The starting design is a nanobody (VHH) set against a beta/gamma crystallin 'Greek key' domain-containing protein from Bacillales. All structures and effects on binding here are computed, so they are presumably reasonable guesses, but not measurements.

The target sequence: MIYNHLGYDLDVRASVNTFYEHINGDGHKYTLLSGESQEYVGDWWNDRISSVRVGPKTLVILFEHRGFKGRIKYLENLGDTPQLFNIHQGWSNDKISSIVTYRLC

The starting nanobody: QVQLQESGGGLVQPGGSLRLSCAASGFTGIQIVDSWVRQAPGEGREWVSSISWSDGDTYYDDSVKGRFTIARDNVKNTLYLLMDSLKSDDTAVYYCTTLRYDIRRGPFDPVWGQGTQVTVSS

The predicted pose of the binder on its target:
Amino acid sequence: MIYNHLGYDLDVRASVNTFYEHINGDGHKYTLLSGESQEYVGDWWNDRISSVRVGPKTLVILFEHRGFKGRIKYLENLGDTPQLFNIHQGWSNDKISSIVTYRLC
Amino acid sequence: QVQLQESGGGLVQPGGSLRLSCAASGFTGIQIVDSWVRQAPGEGREWVSSISWSDGDTYYDDSVKGRFTIARDNVKNTLYLLMDSLKSDDTAVYYCTTLRYDIRRGPFDPVWGQGTQVTVSS
């Protein structure tokens, strides 16, 4: 469903990425706008992120260590609506410390 | 403008080897990490390996660890991926990419090359 609001709400939703403590979008959460990055996710969120809802037309890049080091996972949403990714399998399970987000044109 | 050009892909039998190259030019900003990423048909992009600019540390996805080696020649501005013991699951287009930092804005958007095809088939 597309919200066609003049102004604020549509733009915010189209560019918002949400990071969750648990899989399937559960638990505590926080957001980054596409184009924002974190050299460190902070002490509480370090090694706690288990799922990510990636906003439309956005690439989210997850790094194992702070300062954009370590192993990397790419979450790419080419679509027009948010897409949920569970990251609990493989090396990325509770291992994320830094993040880059990139707006796809 | 950073430009990346991959080469060295091809058709190889299982158990074979290839060396991929990524020529880079036009670097701006502070380099953070160079990476190899691959994409098989119908799948998303999958990180393979990376090398940190600050300390030269290397990282590998579990599926390639022990078989692939990443290296960077800073004189030639060339990133390499040495692939040994290739399997059919390694069939993909391989891209090099670089992440850079702007003092004012933080990380630049990643730059991608055009890709080189690796096909592992008997």

Residues are numbered sequentially along each chain, not by an antibody scheme. The nanobody's CDR2 meets a target loop: binder Ser54 hydrogen-bonds to target Lys69, Asp55 forms a salt bridge with the same lysine, and Tyr59 lies against target Gly70. In CDR1, Ile32 rests on target Phe68.

The framework takes part too. Its Val37, Trp47 and Trp112 gather around target Tyr74, Trp47 also covers target Arg71 and Ile72, and Asp62 pairs with that arginine. CDR3 spreads over a largely hydrophobic surface, with Leu99 on target Phe63, Pro107 on target Ser37, Phe68 and Val100, and Asp109 and Pro110 on target Tyr102. Each mutant is built on the best design so far, called the reference, and compared with it.

Applied to this binder, Leu99Val + Pro107Tyr + Pro110Trp is predicted to benefit binding. The shorter Val99 leaves target Phe63, and Tyr107 only grazes target Gly35. Trp110, however, reaches beyond target Tyr102 to cover Leu59, Ile61 and Tyr74. Elsewhere, binder Val33 meets target Ile72, binder Phe108 meets target Ser37, and binder Arg45 pairs with target Glu76, while Trp112 loses its contact. Broader hydrophobic coverage may help, but no single substitution can take the credit. All three go into the new reference.

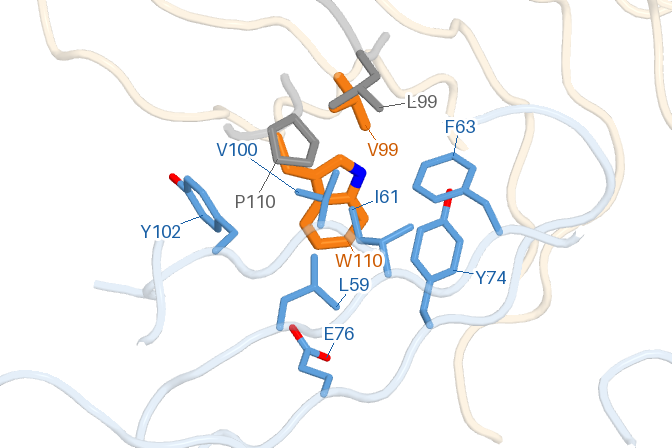
Pro110Trp and Leu99Val near target Leu59, Ile61, Phe63, Tyr74 and Tyr102, with old side chains gray, new ones orange and target residues blue. Each close-up shows one of several predicted models, with close polar atoms joined by dashes; the discussion ignores those that don't recur across predictions.

All told, the Ile32Gly + Tyr107Leu mutant is predicted to bind more weakly. Leu107 skims target Gly35 much as the tyrosine does, but Gly32 has no side chain to lay on target Phe68. Binder Val33 also slips off target Ile72, and binder Asp109 loses a hydrogen bond to target Tyr102. A new contact between binder Trp110 and target Leu104 apparently fails to compensate.

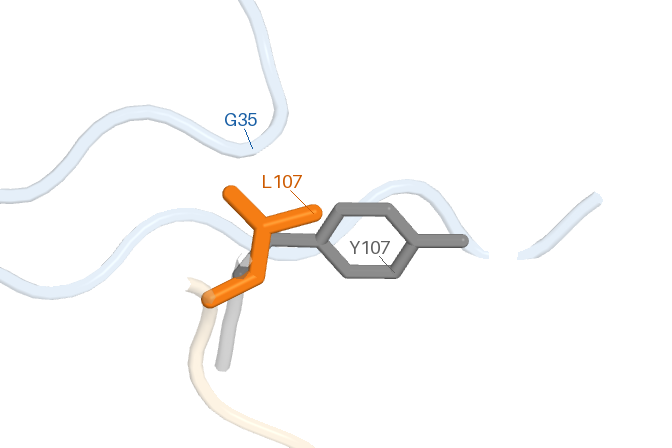
Tyr107Leu beside target Gly35.

If Ser54Trp + Tyr59Arg + Trp110Met goes ahead, the reference is expected to remain the better binder by far. The mutant cannot be placed reliably on the target, so its contacts are unknown. It gives up the binder's Tyr59 ring over target Lys69 and Gly70 and the broad tryptophan on the strands, while adding bulk beside Lys69. Any of these could contribute.

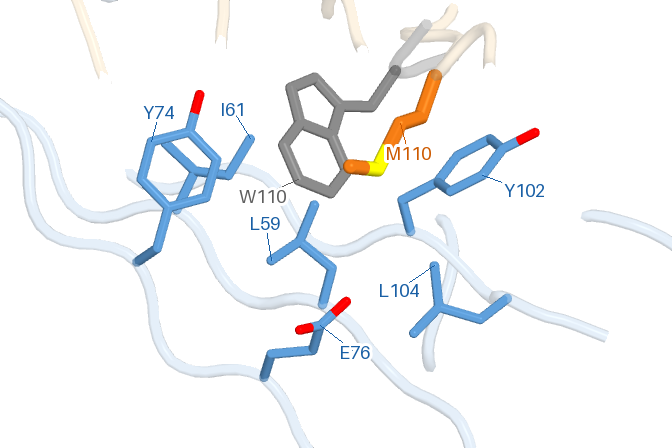
Trp110Met among target Leu59, Ile61, Tyr74 and Tyr102.

Ser35Tyr + Tyr59Asp seems to diminish predicted affinity sharply, leaving no dependable binding geometry. In the reference, Ser35 of CDR1 is just within reach of target Ile72 and Tyr74, and a tyrosine may not fit there. Aspartate, meanwhile, is a short, charged substitute for the flat ring that binder Tyr59 offers the target loop.

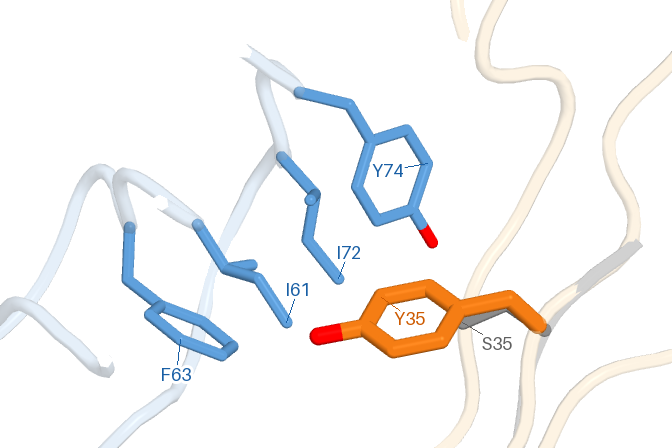
Ser35Tyr, overlaid on the reference pose, near target Ile61, Phe63, Ile72 and Tyr74.

The Val33Met + Tyr59Thr mutant is predicted to bind far less avidly than the reference, and its placement is uncertain. Val33 in CDR1 ordinarily nestles against target Phe63 and Ile72. Methionine is also hydrophobic but is longer and more flexible, while threonine probably cannot cover target Lys69 and Gly70 as Tyr59 does.

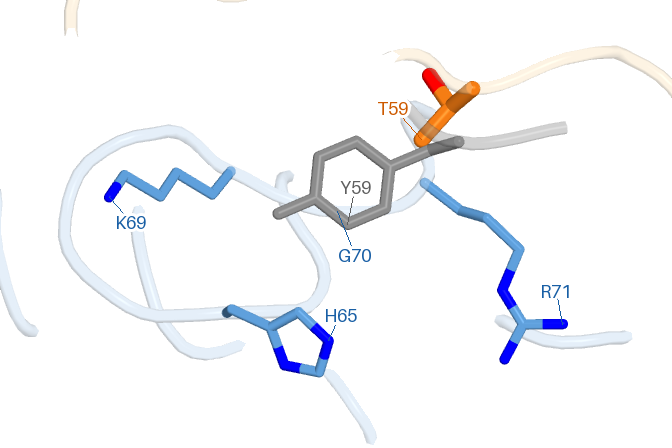
Tyr59Thr beside target His65, Lys69, Gly70 and Arg71.

With Ile32Leu + Ser50Asp on the binder, computed binding is far down against the reference, and no convincing complex emerges. Leucine is a modest change of shape for the residue on target Phe68. Asp50 looks the likelier problem, since it puts a charge where a small CDR2 serine brushes the target's hydrophobic Ile72, but the two are not tested separately.

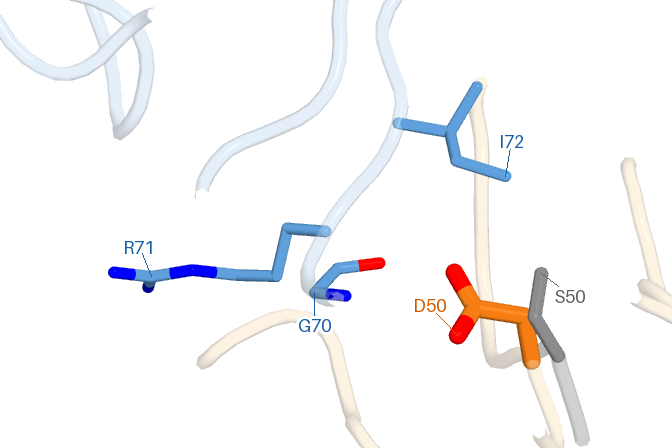
Ser50Asp near target Gly70, Arg71 and Ile72.

Applied to the reference, Ser52Thr + Ser54Asp + Tyr59Arg is predicted to be highly detrimental. Both CDR2 serines lightly touch target Lys69, so an aspartate there might look attractive. Yet Arg59 replaces an aromatic contact with a positive charge near target Lys69 and Arg71. Repulsion is plausible, although the modelled complex is too uncertain to show it.

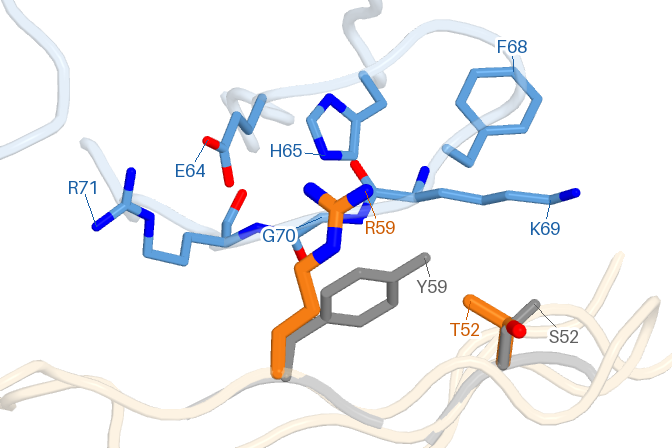
Tyr59Arg and Ser52Thr, overlaid on the reference pose, near target His65, Phe68, Lys69, Gly70 and Arg71.

Overall, the Asp55Trp + Asp109Met mutant is expected to bind much more weakly. Binder Asp55's salt bridge to target Lys69 and Asp109's hydrogen bond to target Tyr102 both dwindle to glancing contacts, and framework Asp62 loses its bridge to target Arg71. The larger, uncharged side chains seem to offer little in return for these polar interactions.

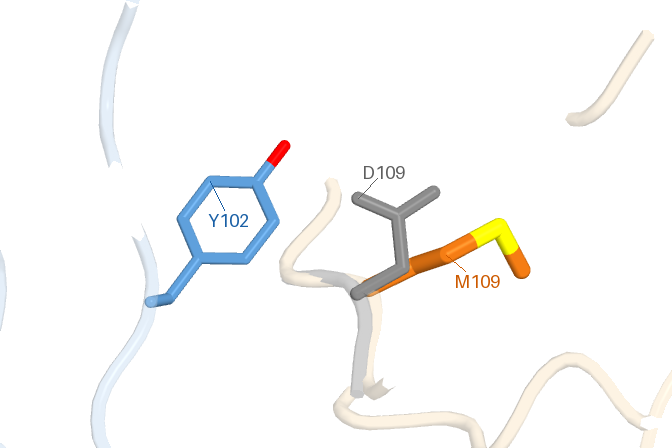
Asp109Met beside target Tyr102.

If Ser52Tyr + Trp110Pro goes ahead, the reference is predicted to be outperformed. Where the serine only grazes target Lys69, Tyr52 lies along Phe68, Lys69 and Gly70 and hydrogen-bonds to the Gly70 backbone. Pro110, the starting residue, keeps target Leu59 and Tyr102 but gives up Ile61 and Tyr74.

Around them, binder Asp57 gains a salt bridge to target Lys69, binder Tyr59 reaches target Arg71, and binder Tyr107 settles on target Tyr102, though binder Ile32 leaves target Phe68. A closer fit to the loop may outweigh the smaller footprint on the strands. This mutant becomes the reference.

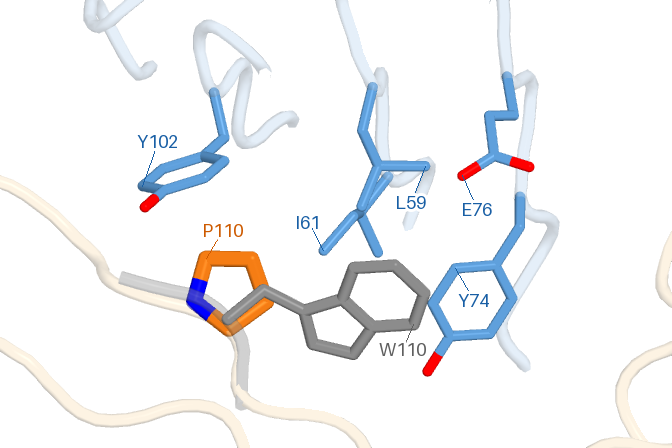
Trp110Pro among target Leu59, Ile61, Tyr74 and Tyr102.

Ser35Thr + Asp55Ser + Pro110Gly appears to cut modelled affinity severely, with no trustworthy pose to inspect. Ser55 lacks the charge that pairs with target Lys69, and Gly110 removes the ring resting on target Leu59 and Tyr102, probably loosening CDR3 as well. Thr35 adds a methyl group near target Ile72, where room may be limited.

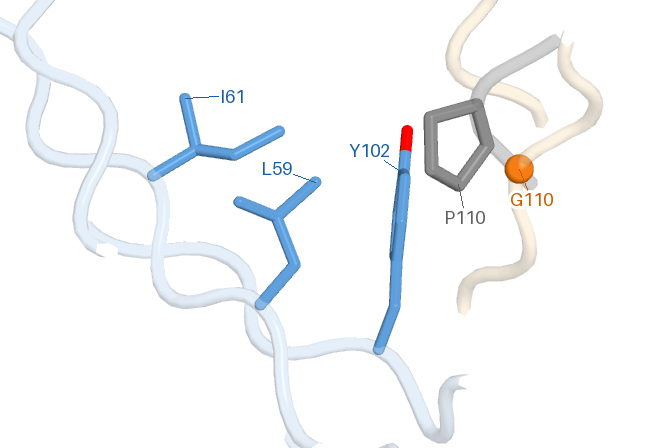
Pro110Gly near target Leu59, Ile61 and Tyr102.

The Tyr59Arg + Phe108Glu mutant is expected to bind far less avidly than the reference, and its position on the target is unresolved. In the reference, binder Tyr59 covers target His65, Gly70 and Arg71, while Phe108 in CDR3 sits among target Ser37, Phe68 and Val100. Swapping both rings for charged groups presumably sacrifices that packing and makes these positions costly to bury.

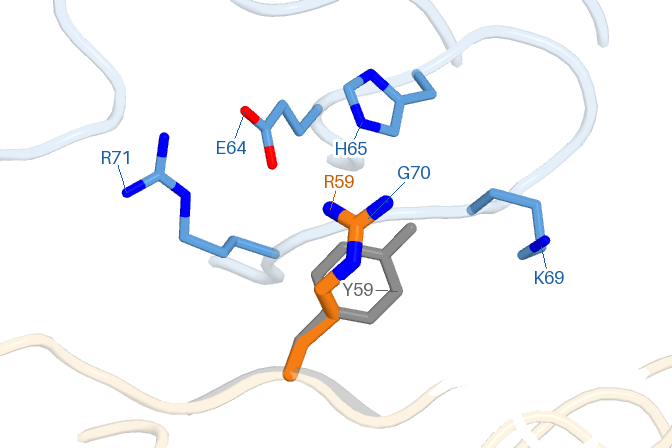
Tyr59Arg, overlaid on the reference pose, near target Glu64, His65, Lys69, Gly70 and Arg71.

With Ser35Asp + Tyr52Phe on the binder, predicted binding falls far below the reference. Phe52 still lies along target Phe68, Lys69 and Gly70, but has no hydroxyl to bond with the backbone. Asp35 gains a hydrogen bond to target Tyr74. Trading hydrogen bonds hardly explains so large a drop, and the cost may lie in stripping water from a carboxylate near target Ile72.

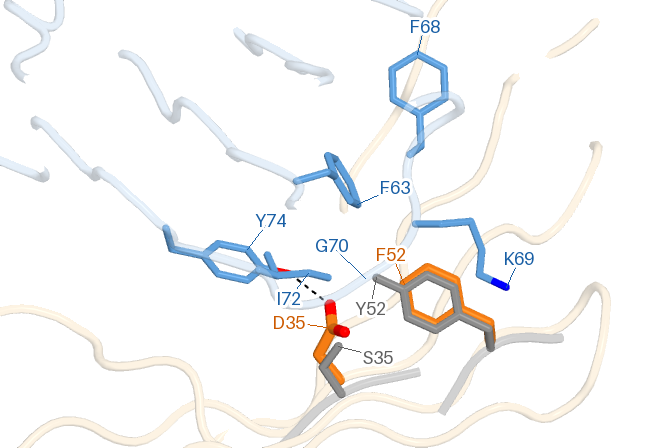
Tyr52Phe and Ser35Asp with target Phe68, Lys69, Gly70, Ile72 and Tyr74.

Applied to the reference, Ser50Ile + Asp55Glu + Phe108Asn is predicted to harm binding greatly. No reliable arrangement is found, so only the old contacts offer clues. Asn108 is small and polar for a site lined by target Phe68 and Val100. Ile50 may crowd target Ile72, and Glu55 keeps the charge that pairs with target Lys69 but carries it on a longer arm.

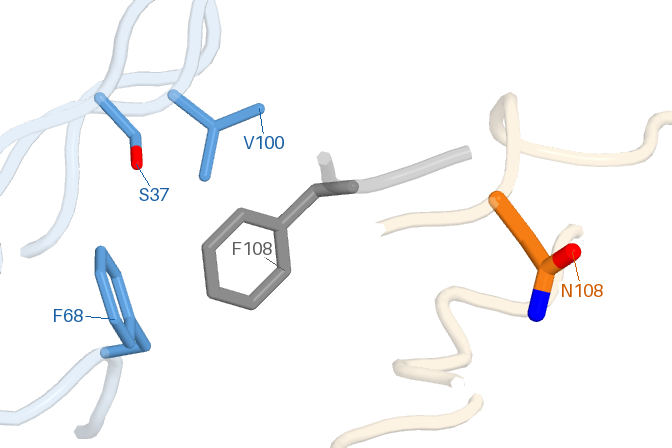
Phe108Asn, overlaid on the reference pose, near target Ser37, Phe68 and Val100.

All told, the Ser50Gly + Tyr52Arg + Pro110Val mutant is computed to bind much more weakly, without a well-defined pose. Arg52 replaces the hydrogen-bonding ring with a positive charge beside target Lys69, a likely mismatch. Gly50 near target Ile72 and Val110 near target Tyr102 may also make their binder loops more flexible.

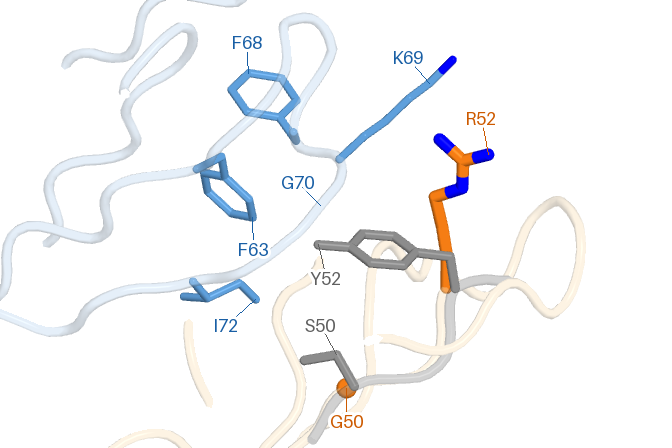
Tyr52Arg and Ser50Gly near target Phe68, Lys69, Gly70 and Ile72.

If Val99Leu + Ile103Glu goes ahead, the mutant is expected to outperform the reference. Back at its starting leucine, binder position 99 lightly touches target Phe63 and Val100 as well as Ile61, perhaps filling that hydrophobic space better. Position 103 in CDR3 has no steady contact with the target before or after, so the contacts explain the gain only partly. Both substitutions are carried forward.

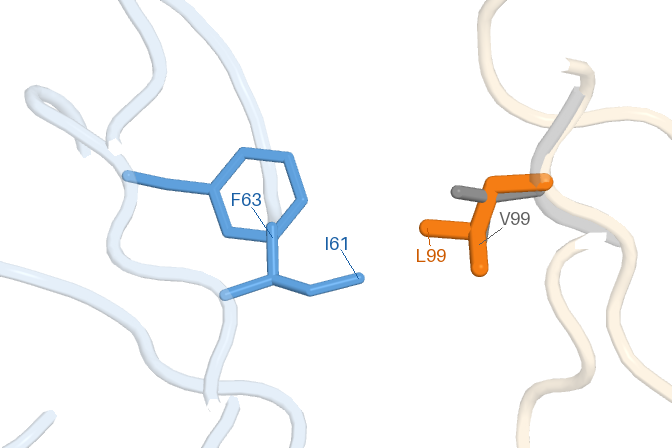
Val99Leu beside target Ile61 and Phe63.

Asp109Gly + Pro110Glu seems to diminish predicted affinity. Gly109 loses both the hydrogen bond and the packing against target Tyr102. Glu110 leans on target Tyr74 and hydrogen-bonds to it, but gives up the proline's contacts with target Leu59 and Tyr102. The new bond apparently does not repay CDR3's weaker hold around Tyr102.

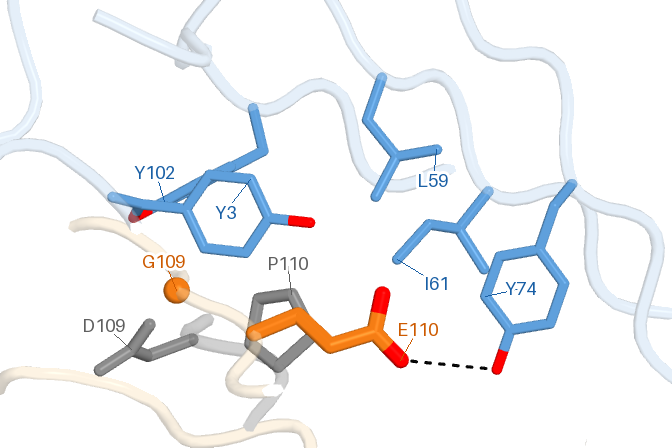
Pro110Glu and Asp109Gly near target Leu59, Ile61, Tyr74 and Tyr102.

The Ser54Asp + Leu99Lys mutant is predicted to bind much less avidly than the reference, and it cannot be positioned with confidence. Lys99 would bring a charge among target Ile61, Phe63 and Val100, none of which can neutralize it. That is a plausible cause, though Asp54, near target Lys69, may share the blame.

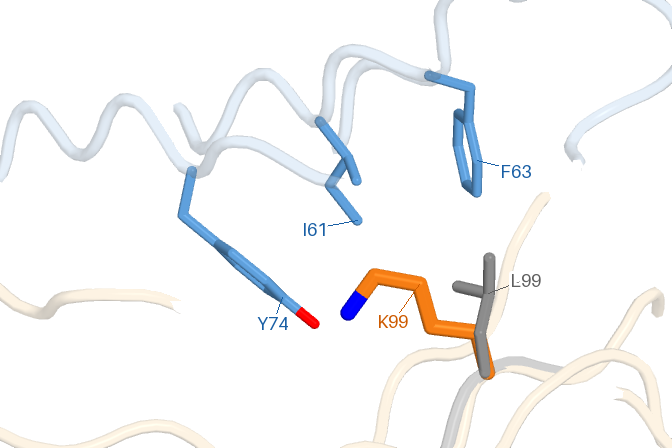
Leu99Lys, overlaid on the reference pose, near target Ile61, Phe63 and Tyr74.

With Ser35Ile + Ser54Tyr + Tyr59Asn on the binder, modelled binding drops steeply. Ile35 presses on target Ile72 while binder Val33 comes off it, and binder Leu99 gains firmer contact with target Val100. In CDR2, Tyr54 finds no steady partner, Asn59 keeps only target Gly70, and Tyr52 loses both its packing and its hydrogen bond at that glycine. The poorer fit to the target loop probably dominates.

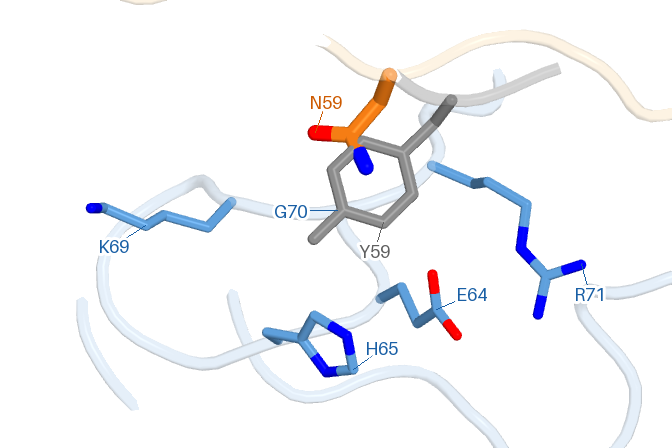
Tyr59Asn beside target His65, Lys69, Gly70 and Arg71.

Applied to the reference, Tyr52Thr + Asp109Tyr is predicted to be roughly neutral. Thr52 stays against target Lys69 but loses Gly70 and its backbone hydrogen bond. Tyr109 rests on target Tyr102 without the aspartate's hydrogen bond, and binder Tyr59 leaves target Arg71. Either these interactions are dispensable or the new aromatic contact offsets them. The reference is kept.

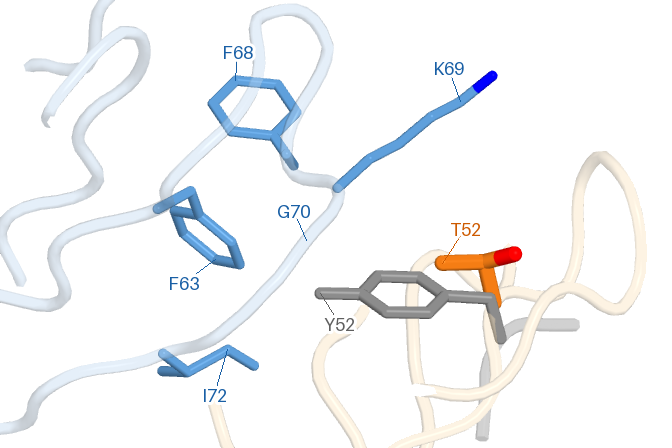
Tyr52Thr near target Phe68, Lys69, Gly70 and Ile72.

The best design overall is therefore the Val99Leu + Ile103Glu mutant. Since positions 99 and 110 are back at their original residues, it differs from the start by Ser52Tyr + Ile103Glu + Pro107Tyr. It is predicted to bind far better than the start, with a confidently modelled interface, although framework Lys65 sits close to the like charge of target Arg71.

Its sequence: QVQLQESGGGLVQPGGSLRLSCAASGFTGIQIVDSWVRQAPGEGREWVSSIYWSDGDTYYDDSVKGRFTIARDNVKNTLYLLMDSLKSDDTAVYYCTTLRYDERRGYFDPVWGQGTQVTVSS

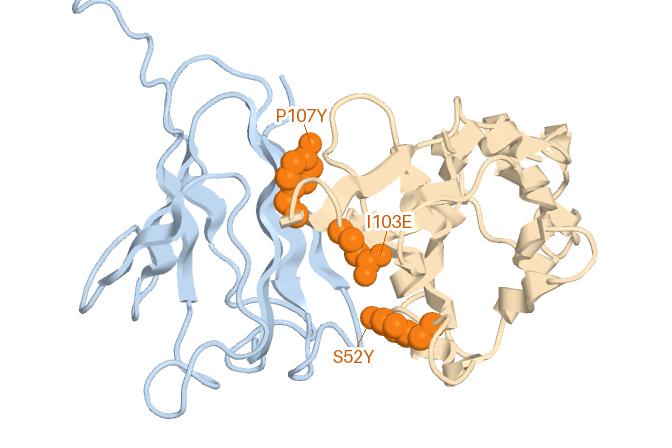
The whole final complex, with the target pale blue, the binder pale orange and the side chains that differ from the start as orange spheres.

For this target, the predictions favor a binder that meets the Lys69 to Arg71 loop with aromatic rings and negative charges. Binder Tyr52 and Tyr59 lie against the loop, Asp55 and Asp57 pair with target Lys69, and Asp62 pairs with target Arg71. Every mutant that replaces Tyr59 or Asp55 fares far worse, though always alongside other substitutions.

On the neighboring hydrophobic surface, the predictions favor nonpolar cover: binder Val33 on target Ile72, framework Val37, Trp47 and Trp112 around target Tyr74, Leu99 near target Ile61 and Phe63, and Phe108 on target Phe68 and Val100. Binder Tyr107, Asp109 and Pro110 surround target Tyr102, and framework Arg45 pairs with target Glu76. There is some latitude, since tryptophan at 110 appears in an improved mutant, and Thr52 with Tyr109 is tolerated as a pair.

The predictions argue against arginine at binder positions 52 and 59, charges at 35, 50, 99 and 108, and glycine in place of side chains that touch the target. They also favor keeping the small serines at 35, 50 and 54, because every mutant that alters one is expected to bind much more weakly, even when it gains a contact.